# Side-chain recognition in a minibinder against a WXG100 protein

The target was a WXG100 family type VII secretion target from Mycobacteriaceae.

Target sequence: MTVLHARFSEMIAAAERLIQGSEAVKSRYGSTKTDVEQLLQGSWKGIAPEVHTELWEDWDEGFELVQTAMTEMAMKIIAAAKDFRRASSEL

Starting minibinder sequence: MSDSDDDERERNEEAIEELVERAEDELTKQLANTRALKRAFRQVKDEADDDDDGSGGPSGPVKDIVEDILDSLSDIEDVLEDLLDLLD

Computed backbone of the complex, before any changes:
């Protein structure tokens, strides 16, 4: 795992990129959710709405699971980086 | 400086590895979900094109919304792929 072998500064940069990526997904998710809800409740008469609703609900739930996993991982990496910094400064 | 600091570091690394594996699993599942949702909305777009001859039908505004959804899902797909690459 590249992150686990990185030095302190590289660990922090990786956590920041993970957070930035998660925020980019969150931003696009909000826009997508508004559009999907407008489509499903509006004038759409195409392919069976129940199938799209199930796919959308699975997607929405999976997004929450990804956000939780990314947040827990990023917080743990940051905590580990703080321990490395403290240990190094005692020299 | 103490041996207990080395033991704590090892436990933290194991915990991080477990969290990374979980995150990779959830990202992989969400990537598959995103691709499935894209396929479904591509079909909606194709049907909107076929139904375009209806009077005041949903083809114009529906088509615009579906294209925005597909663009957003493609951006999300790219970010999910980048996150998976970062974890590898």
């Amino acid at each position: 795992m590249t992150v686990l072998h990185a030095r302190f500064s590289e660990m922090i940069a990786a956590a920041e990129r993970l957070i930035q990526g998660s925020e980019a997904v969150k931003s696009r998710y909000g826009s997508t959710k508004t559009d999907v809800e407008q489509l499903l409740q509006g004038s759409w008469k195409g392919i069976a709405p129940e199938v799209h609703t199930e796919l959308w609900e699975d997607w929405d739930e999976g997004f929450e699971l990804v956000q939780t996993a990314m947040t827990e991982m990023a917080m743990k990496i940051i905590a580990a980086a703080k321990d490395f910094r403290r240990a190094s400064s005692e020299l | 400086m103490s041996d207990s600091d080395d033991d704590e570091r090892e436990r933290n690394e194991e915990a991080i590895e477990e969290l990374v594996e979980r995150a990779e699993d959830e990202l992989t599942k969400q990537l598959a979900n995103t691709r499935a949702l894209k396929r479904a909305f591509r079909q909606v777009k194709d049907e909107a094109d076929d139904d375009d001859d209806g009077s005041g039908g949903p083809s114009g505004p529906v088509k615009d919304i579906v294209e925005d959804i597909l663009d957003s899902l493609s951006d999300i797909e790219d970010v999910l792929e980048d996150l998976l690459d970062l974890l590898d």

All structures and binding effects described here were computed, not measured.

## A40→S, P58→K and V62→A

The first variant, combining A40→S, P58→K and V62→A, was predicted to be neutral. Binder S40 gained hydrogen bonding to target H52, position 58 left target S43, and position 62 exchanged target L39 for W44. Gains and losses may have cancelled, and the starting design remained the parent sequence.

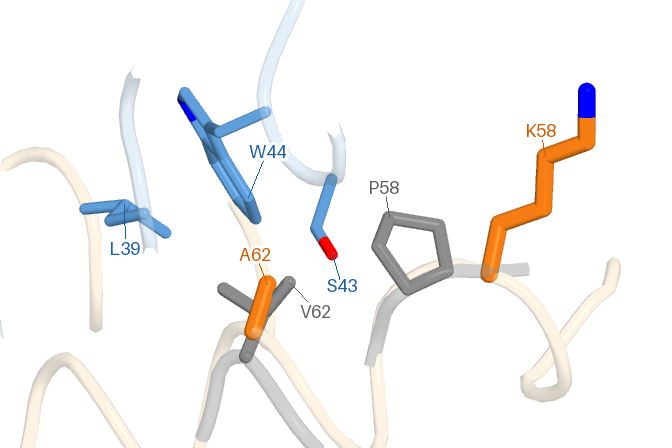
V62→A and P58→K near target L39, S43 and W44, with old side chains gray, new ones orange and target residues blue. Throughout, dashed lines are the polar contacts of just the one model drawn; the text goes by what most predictions agree on, which may be fewer bonds.

## E17→V and T34→Y

E17→V with T34→Y came out far behind in the prediction, yielding no reliable binding arrangement. Binder E17 had made no persistent contact, whereas T34 had hydrogen-bonded to target W59. A bulky tyrosine may not have fitted there, although neither mutation was tested alone.

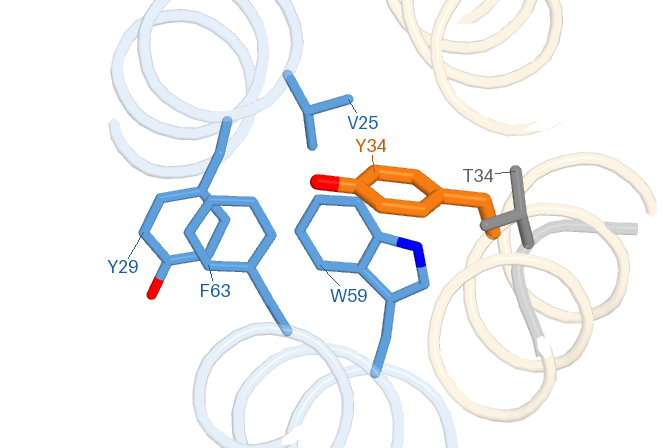
T34→Y, superimposed on the earlier pose, near target V25, Y29, W59 and F63.

## N33→R, V44→T and E47→K

Together, N33→R, V44→T and E47→K were predicted to be strongly deleterious, and the binder could not be placed with confidence. Its N33 and E47 had only grazed the target, but V44 had rested against target W44. Introducing a hydroxyl into that nonpolar contact was one possible cause.

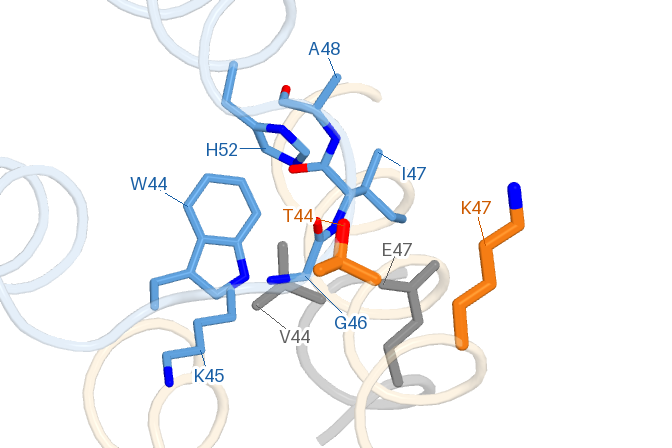
V44→T and E47→K, overlaid on the earlier pose, near target W44, G46 and I47.

## N33→R, P58→E and V62→A

Predicted binding improved with N33→R, P58→E and V62→A, and this variant became the parent sequence. In the binder's first helix, R33 lay against target D58 and W59, which asparagine had scarcely reached. Binder A62 took over the contact with target S43 from loop position 58.

Arginine suits a carboxylate beside an aromatic ring, and similar mutations at 58 and 62 had appeared in a neutral variant, so R33 was a plausible, though unproven, contributor.

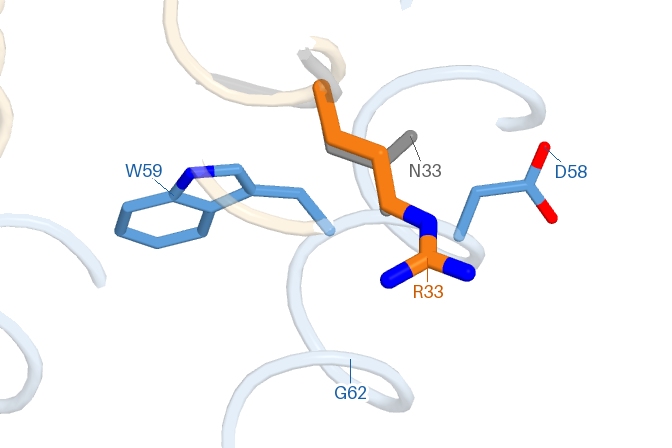
N33→R beside target D58, W59 and G62.

## E26→L and L83→R

The variant carrying E26→L and L83→R underperformed in silico. Binder L26 kept target L65 but lost V66. In the second helix, R83 hydrogen-bonded to the backbone of target G21 but gave up target L18. The new bond may not have repaid the cost of placing a charge in a largely nonpolar patch.

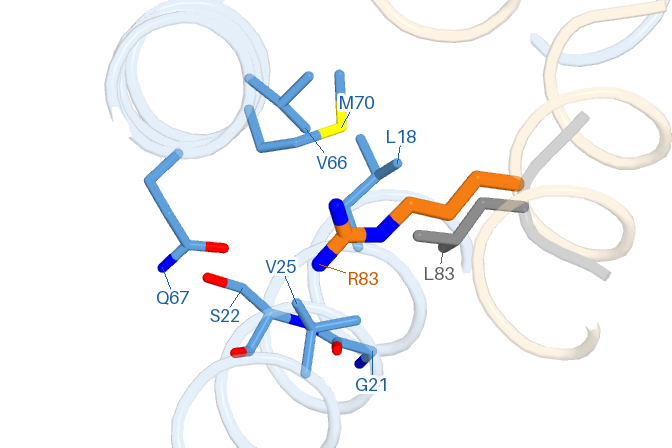
L83→R among target L18, G21, S22 and M70.

## R9→F, E26→T and R33→H

R9→F, E26→T and R33→H reduced predicted binding. Binder F9 reached target F84, and T26 and H33 retained their predecessors' partners, although binder I65 lost target Q38. These contacts did not readily explain the decline.

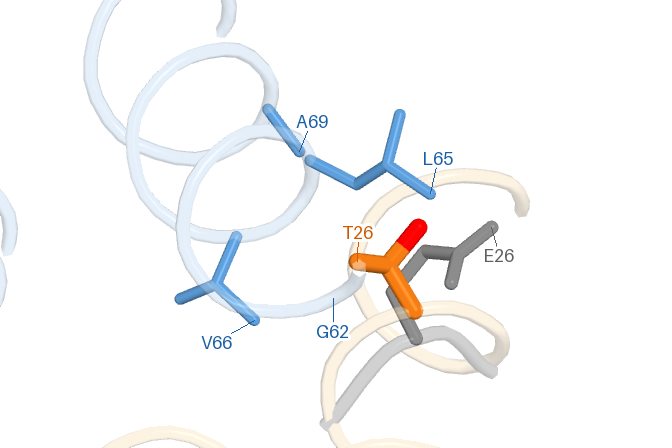
E26→T near target L65, V66 and A69.

## A23→H and S59→A

Predicted binding was essentially unchanged by A23→H with S59→A, and the parent sequence was retained. Binder H23 kept target M73, added A69 and hydrogen-bonded to E72, while position 59 stayed out of contact. Losses elsewhere, including the salt bridge from binder R22 to target E72, may have offset these gains.

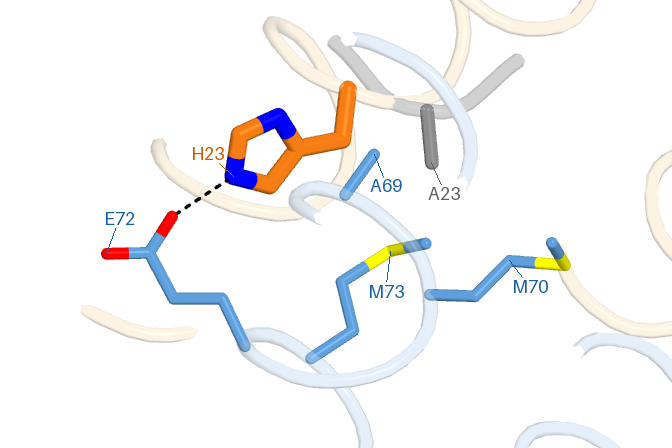
A23→H beside target A69, E72 and M73.

## E8→L and D68→N

E8→L with D68→N was predicted to be beneficial, and both entered the parent sequence. Binder D68 had sat close to target D35, and binder E8 had brushed target D83. Neither replacement made substantial contact in this model, so relief of repulsion between acidic groups was the likeliest explanation.

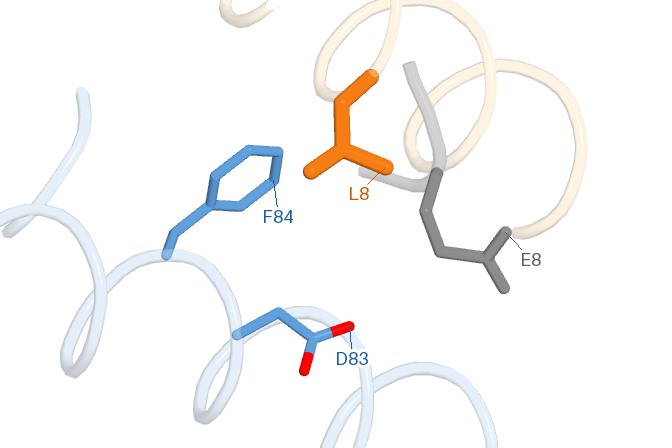
E8→L near target D83 and F84.

## I16→V and A23→L

I16→V and A23→L were predicted to destabilize the complex greatly. Binder position 16 switched from target I77 to M11, and position 23 from target M73 to L18, A69 and M70. Binder L27 and L83 both lost target M70, suggesting that the new leucine had displaced established packing.

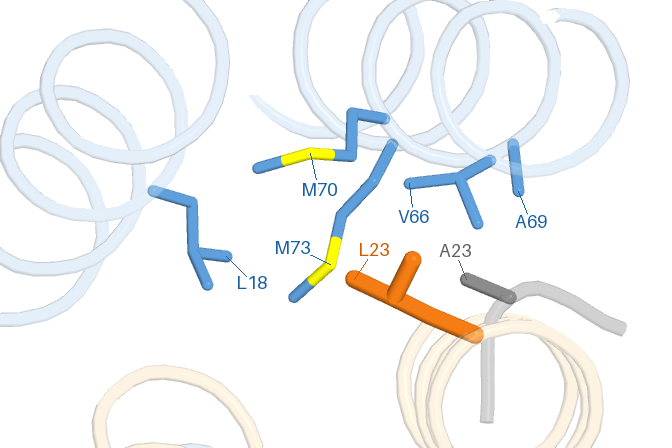
A23→L among target L18, A69, M70 and M73.

## A15→E, Q43→G and V79→M

The combination of A15→E, Q43→G and V79→M fell far behind in the prediction. Binder E15 formed a salt bridge with target K76, position 79 moved from target V25 to L18 and G21, and the whole pose shifted. Position 43 had no lasting contact, but glycine there could have weakened the first helix. The individual effects could not be separated.

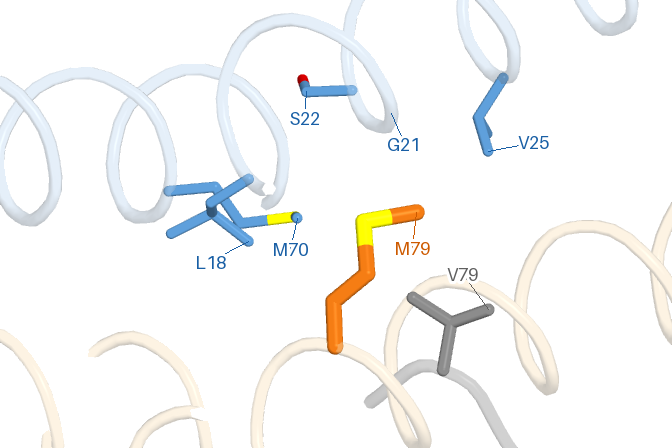
V79→M near target L18, G21 and V25, with the old binder superimposed on the new pose.

## L27→Y, V79→N and L86→W

L27→Y, V79→N and L86→W were together predicted to be deleterious. Binder Y27 retained target V66 and M70, and W86 extended from target L18 to A14 and R17. Binder N79, however, only skimmed target V25, where valine had packed. Lost hydrophobic contact or crowding by the larger rings could have been responsible.

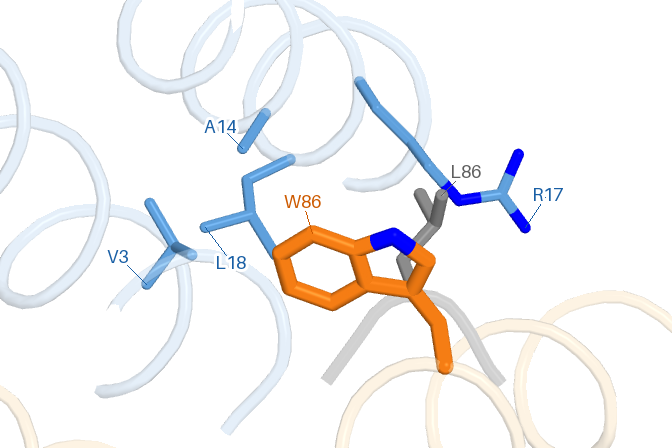
L86→W beside target A14, R17 and L18.

## L19→F and L83→V

With L19→F and L83→V, predicted binding was reduced. Binder F19 held target E72 and M73 but lost K76, while the shorter V83 held target M70 but lost L18. Both replacements were nonpolar, which suggested that shape and reach mattered as well as hydrophobicity.

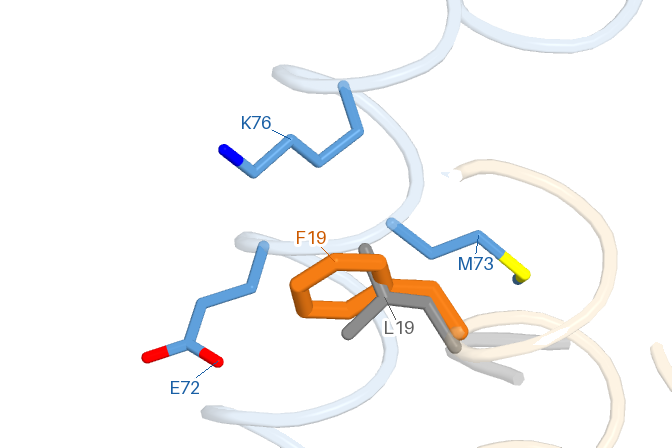
L19→F beside target E72, M73 and K76.

## I16→R and L87→F

The I16→R and L87→F variant underperformed in silico. Binder position 16 left target I77 for L4 and A80, and binder N12 lost its contact with that alanine. Binder F87 still met target M73. A charged side chain among nonpolar neighbors seemed the more likely liability.

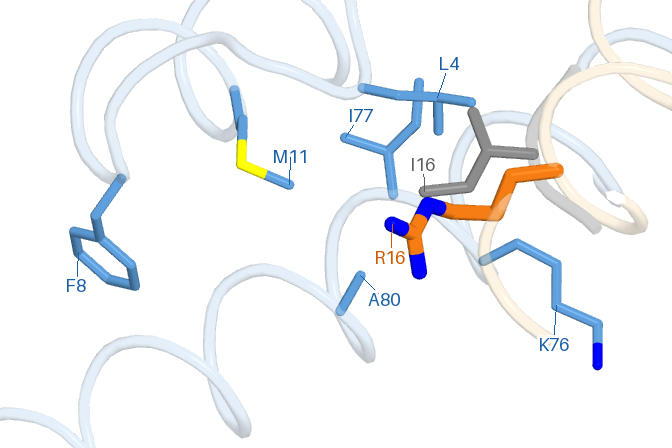
I16→R among target L4, I77 and A80.

## Q30→L and R33→N

Q30→L with R33→N was predicted to be severely destabilizing, and no dependable pose emerged. Binder Q30 had hydrogen-bonded to the backbone of target W59, which a leucine side chain cannot do, and R33 had covered target D58 and W59. Because the starting design had docked with N33, the loss of glutamine was the stronger suspect.

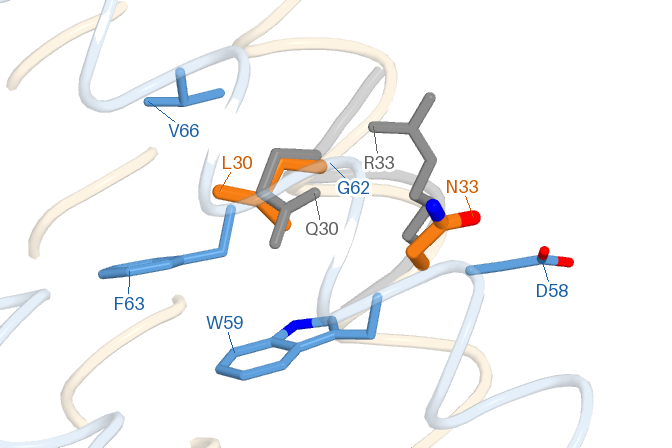
Q30→L and R33→N near target D58, W59, G62 and V66.

## R22→K and K45→R

The exchanges R22→K and K45→R were neutral in the prediction and were not kept. Binder position 22 still only grazed target A69, and position 45 remained uninvolved. Preserving charge at such peripheral sites presumably disturbed little.

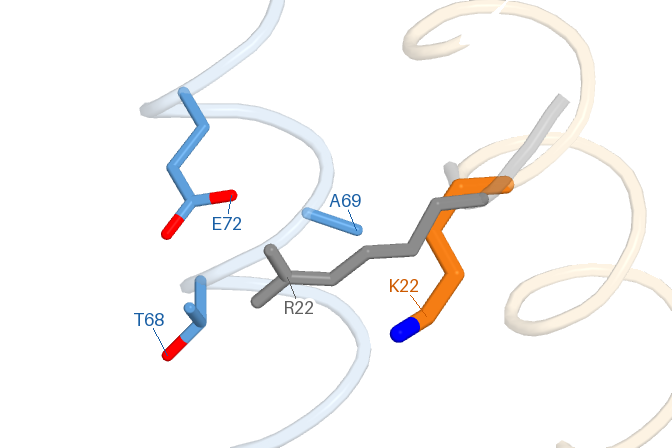
R22→K near target T68, A69 and E72.

## L19→N and D75→E

L19→N with D75→E came out behind in the prediction. Binder E75 preserved the salt bridge to target R28, but N19 retained only target M73, losing E72 and K76. The small amide was probably a poor substitute for leucine against the aliphatic stems of those charged residues.

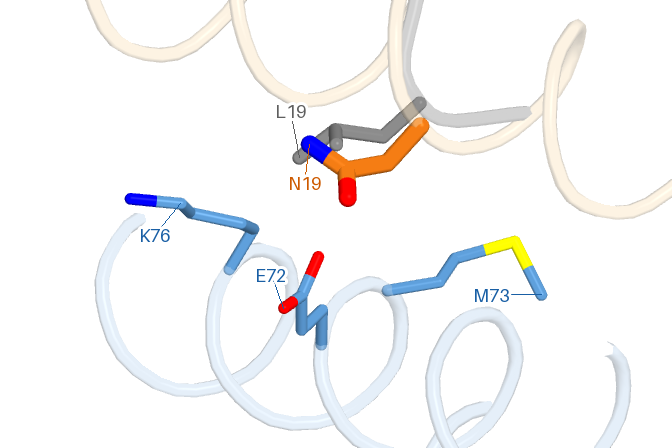
L19→N beside target E72, M73 and K76.

## E26→G, E47→N and I65→V

Predicted binding dropped sharply with E26→G, E47→N and I65→V. Binder V65 still met target D35 and L39, and position 47 lost only a marginal contact. Glycine at binder position 26 removed most of the packing against target L65 and V66 and may also have loosened the helix.

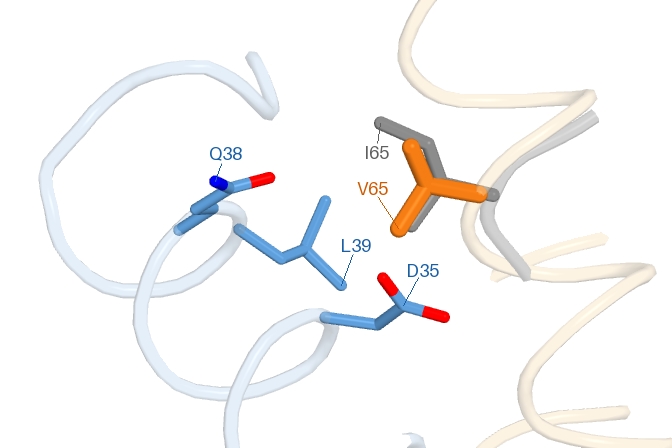
I65→V near target D35, Q38 and L39.

## S72→G and V79→M

S72→G with V79→M outperformed the parent sequence in silico and was adopted. Binder M79 kept target V25 and added R28, G72 lay lightly against target R28 and T32, and binder I76 gained target Y29. V79→M had earlier appeared in a strongly disfavored variant, so either its companions had caused that result or methionine depended on its surroundings, perhaps on room left by G72.

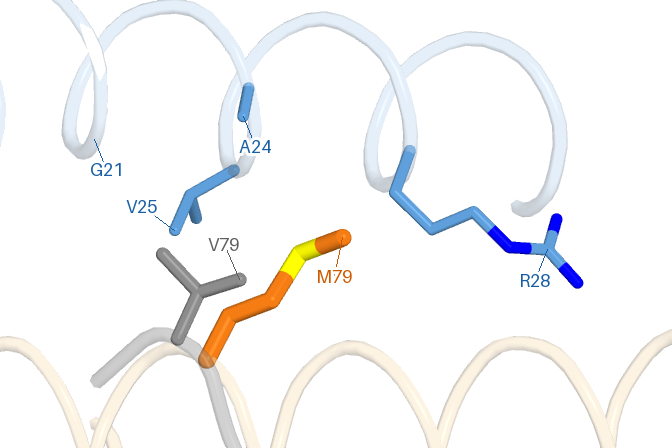
V79→M beside target G21, A24, V25 and R28.

## The resulting design

The best design carried E8→L, N33→R, P58→E, V62→A, D68→N, S72→G and V79→M. It came out far ahead of the starting sequence in the prediction, with a confidently modelled interface.

Final sequence: MSDSDDDLRERNEEAIEELVERAEDELTKQLARTRALKRAFRQVKDEADDDDDGSGGESGPAKDIVENILDGLSDIEDMLEDLLDLLD

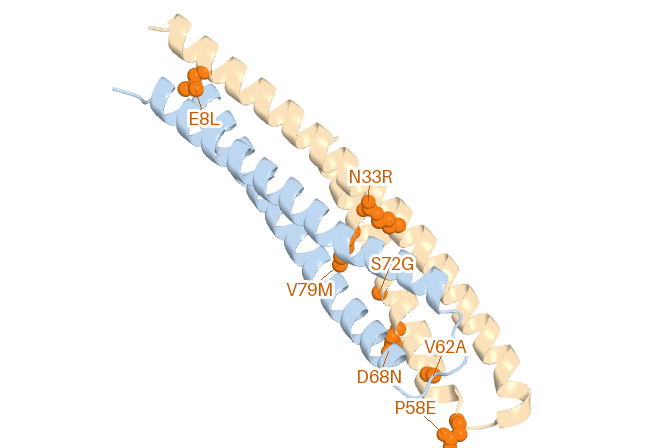
The final complex, with the target pale blue, the binder pale orange and side chains that differ from the start as orange spheres.

## What the target asks of a binder

The predictions favored two helices presenting a long, mostly aliphatic face. Binder I16, L19, a compact A23 and L27 covered the target stretch from A69 to I77, while binder L83, L86 and L87 gathered around target L18, M70 and M73. Binder L37, L73 and I76 surrounded target W59, and binder V44, A62 and V66 met target W44.

Polar groups were favored where they had specific partners: binder Q30 and T34 hydrogen-bonded to target W59, R33 lay over target D58 and W59, and an acid at 75 paired with target R28. Uncharged residues were preferred at binder positions 8 and 68, opposite target aspartates, as was methionine at 79 when accompanied by G72.

Since mutations came in groups, the liabilities remained inferences. The predictions disfavored variants that put charged or polar groups at hydrophobic binder positions 16, 19, 44, 79 and 83, removed hydrogen bonding at 30 or 34, placed leucine at 23, or introduced glycine into the first helix. New contacts offered little predicted benefit when they displaced established hydrophobic packing.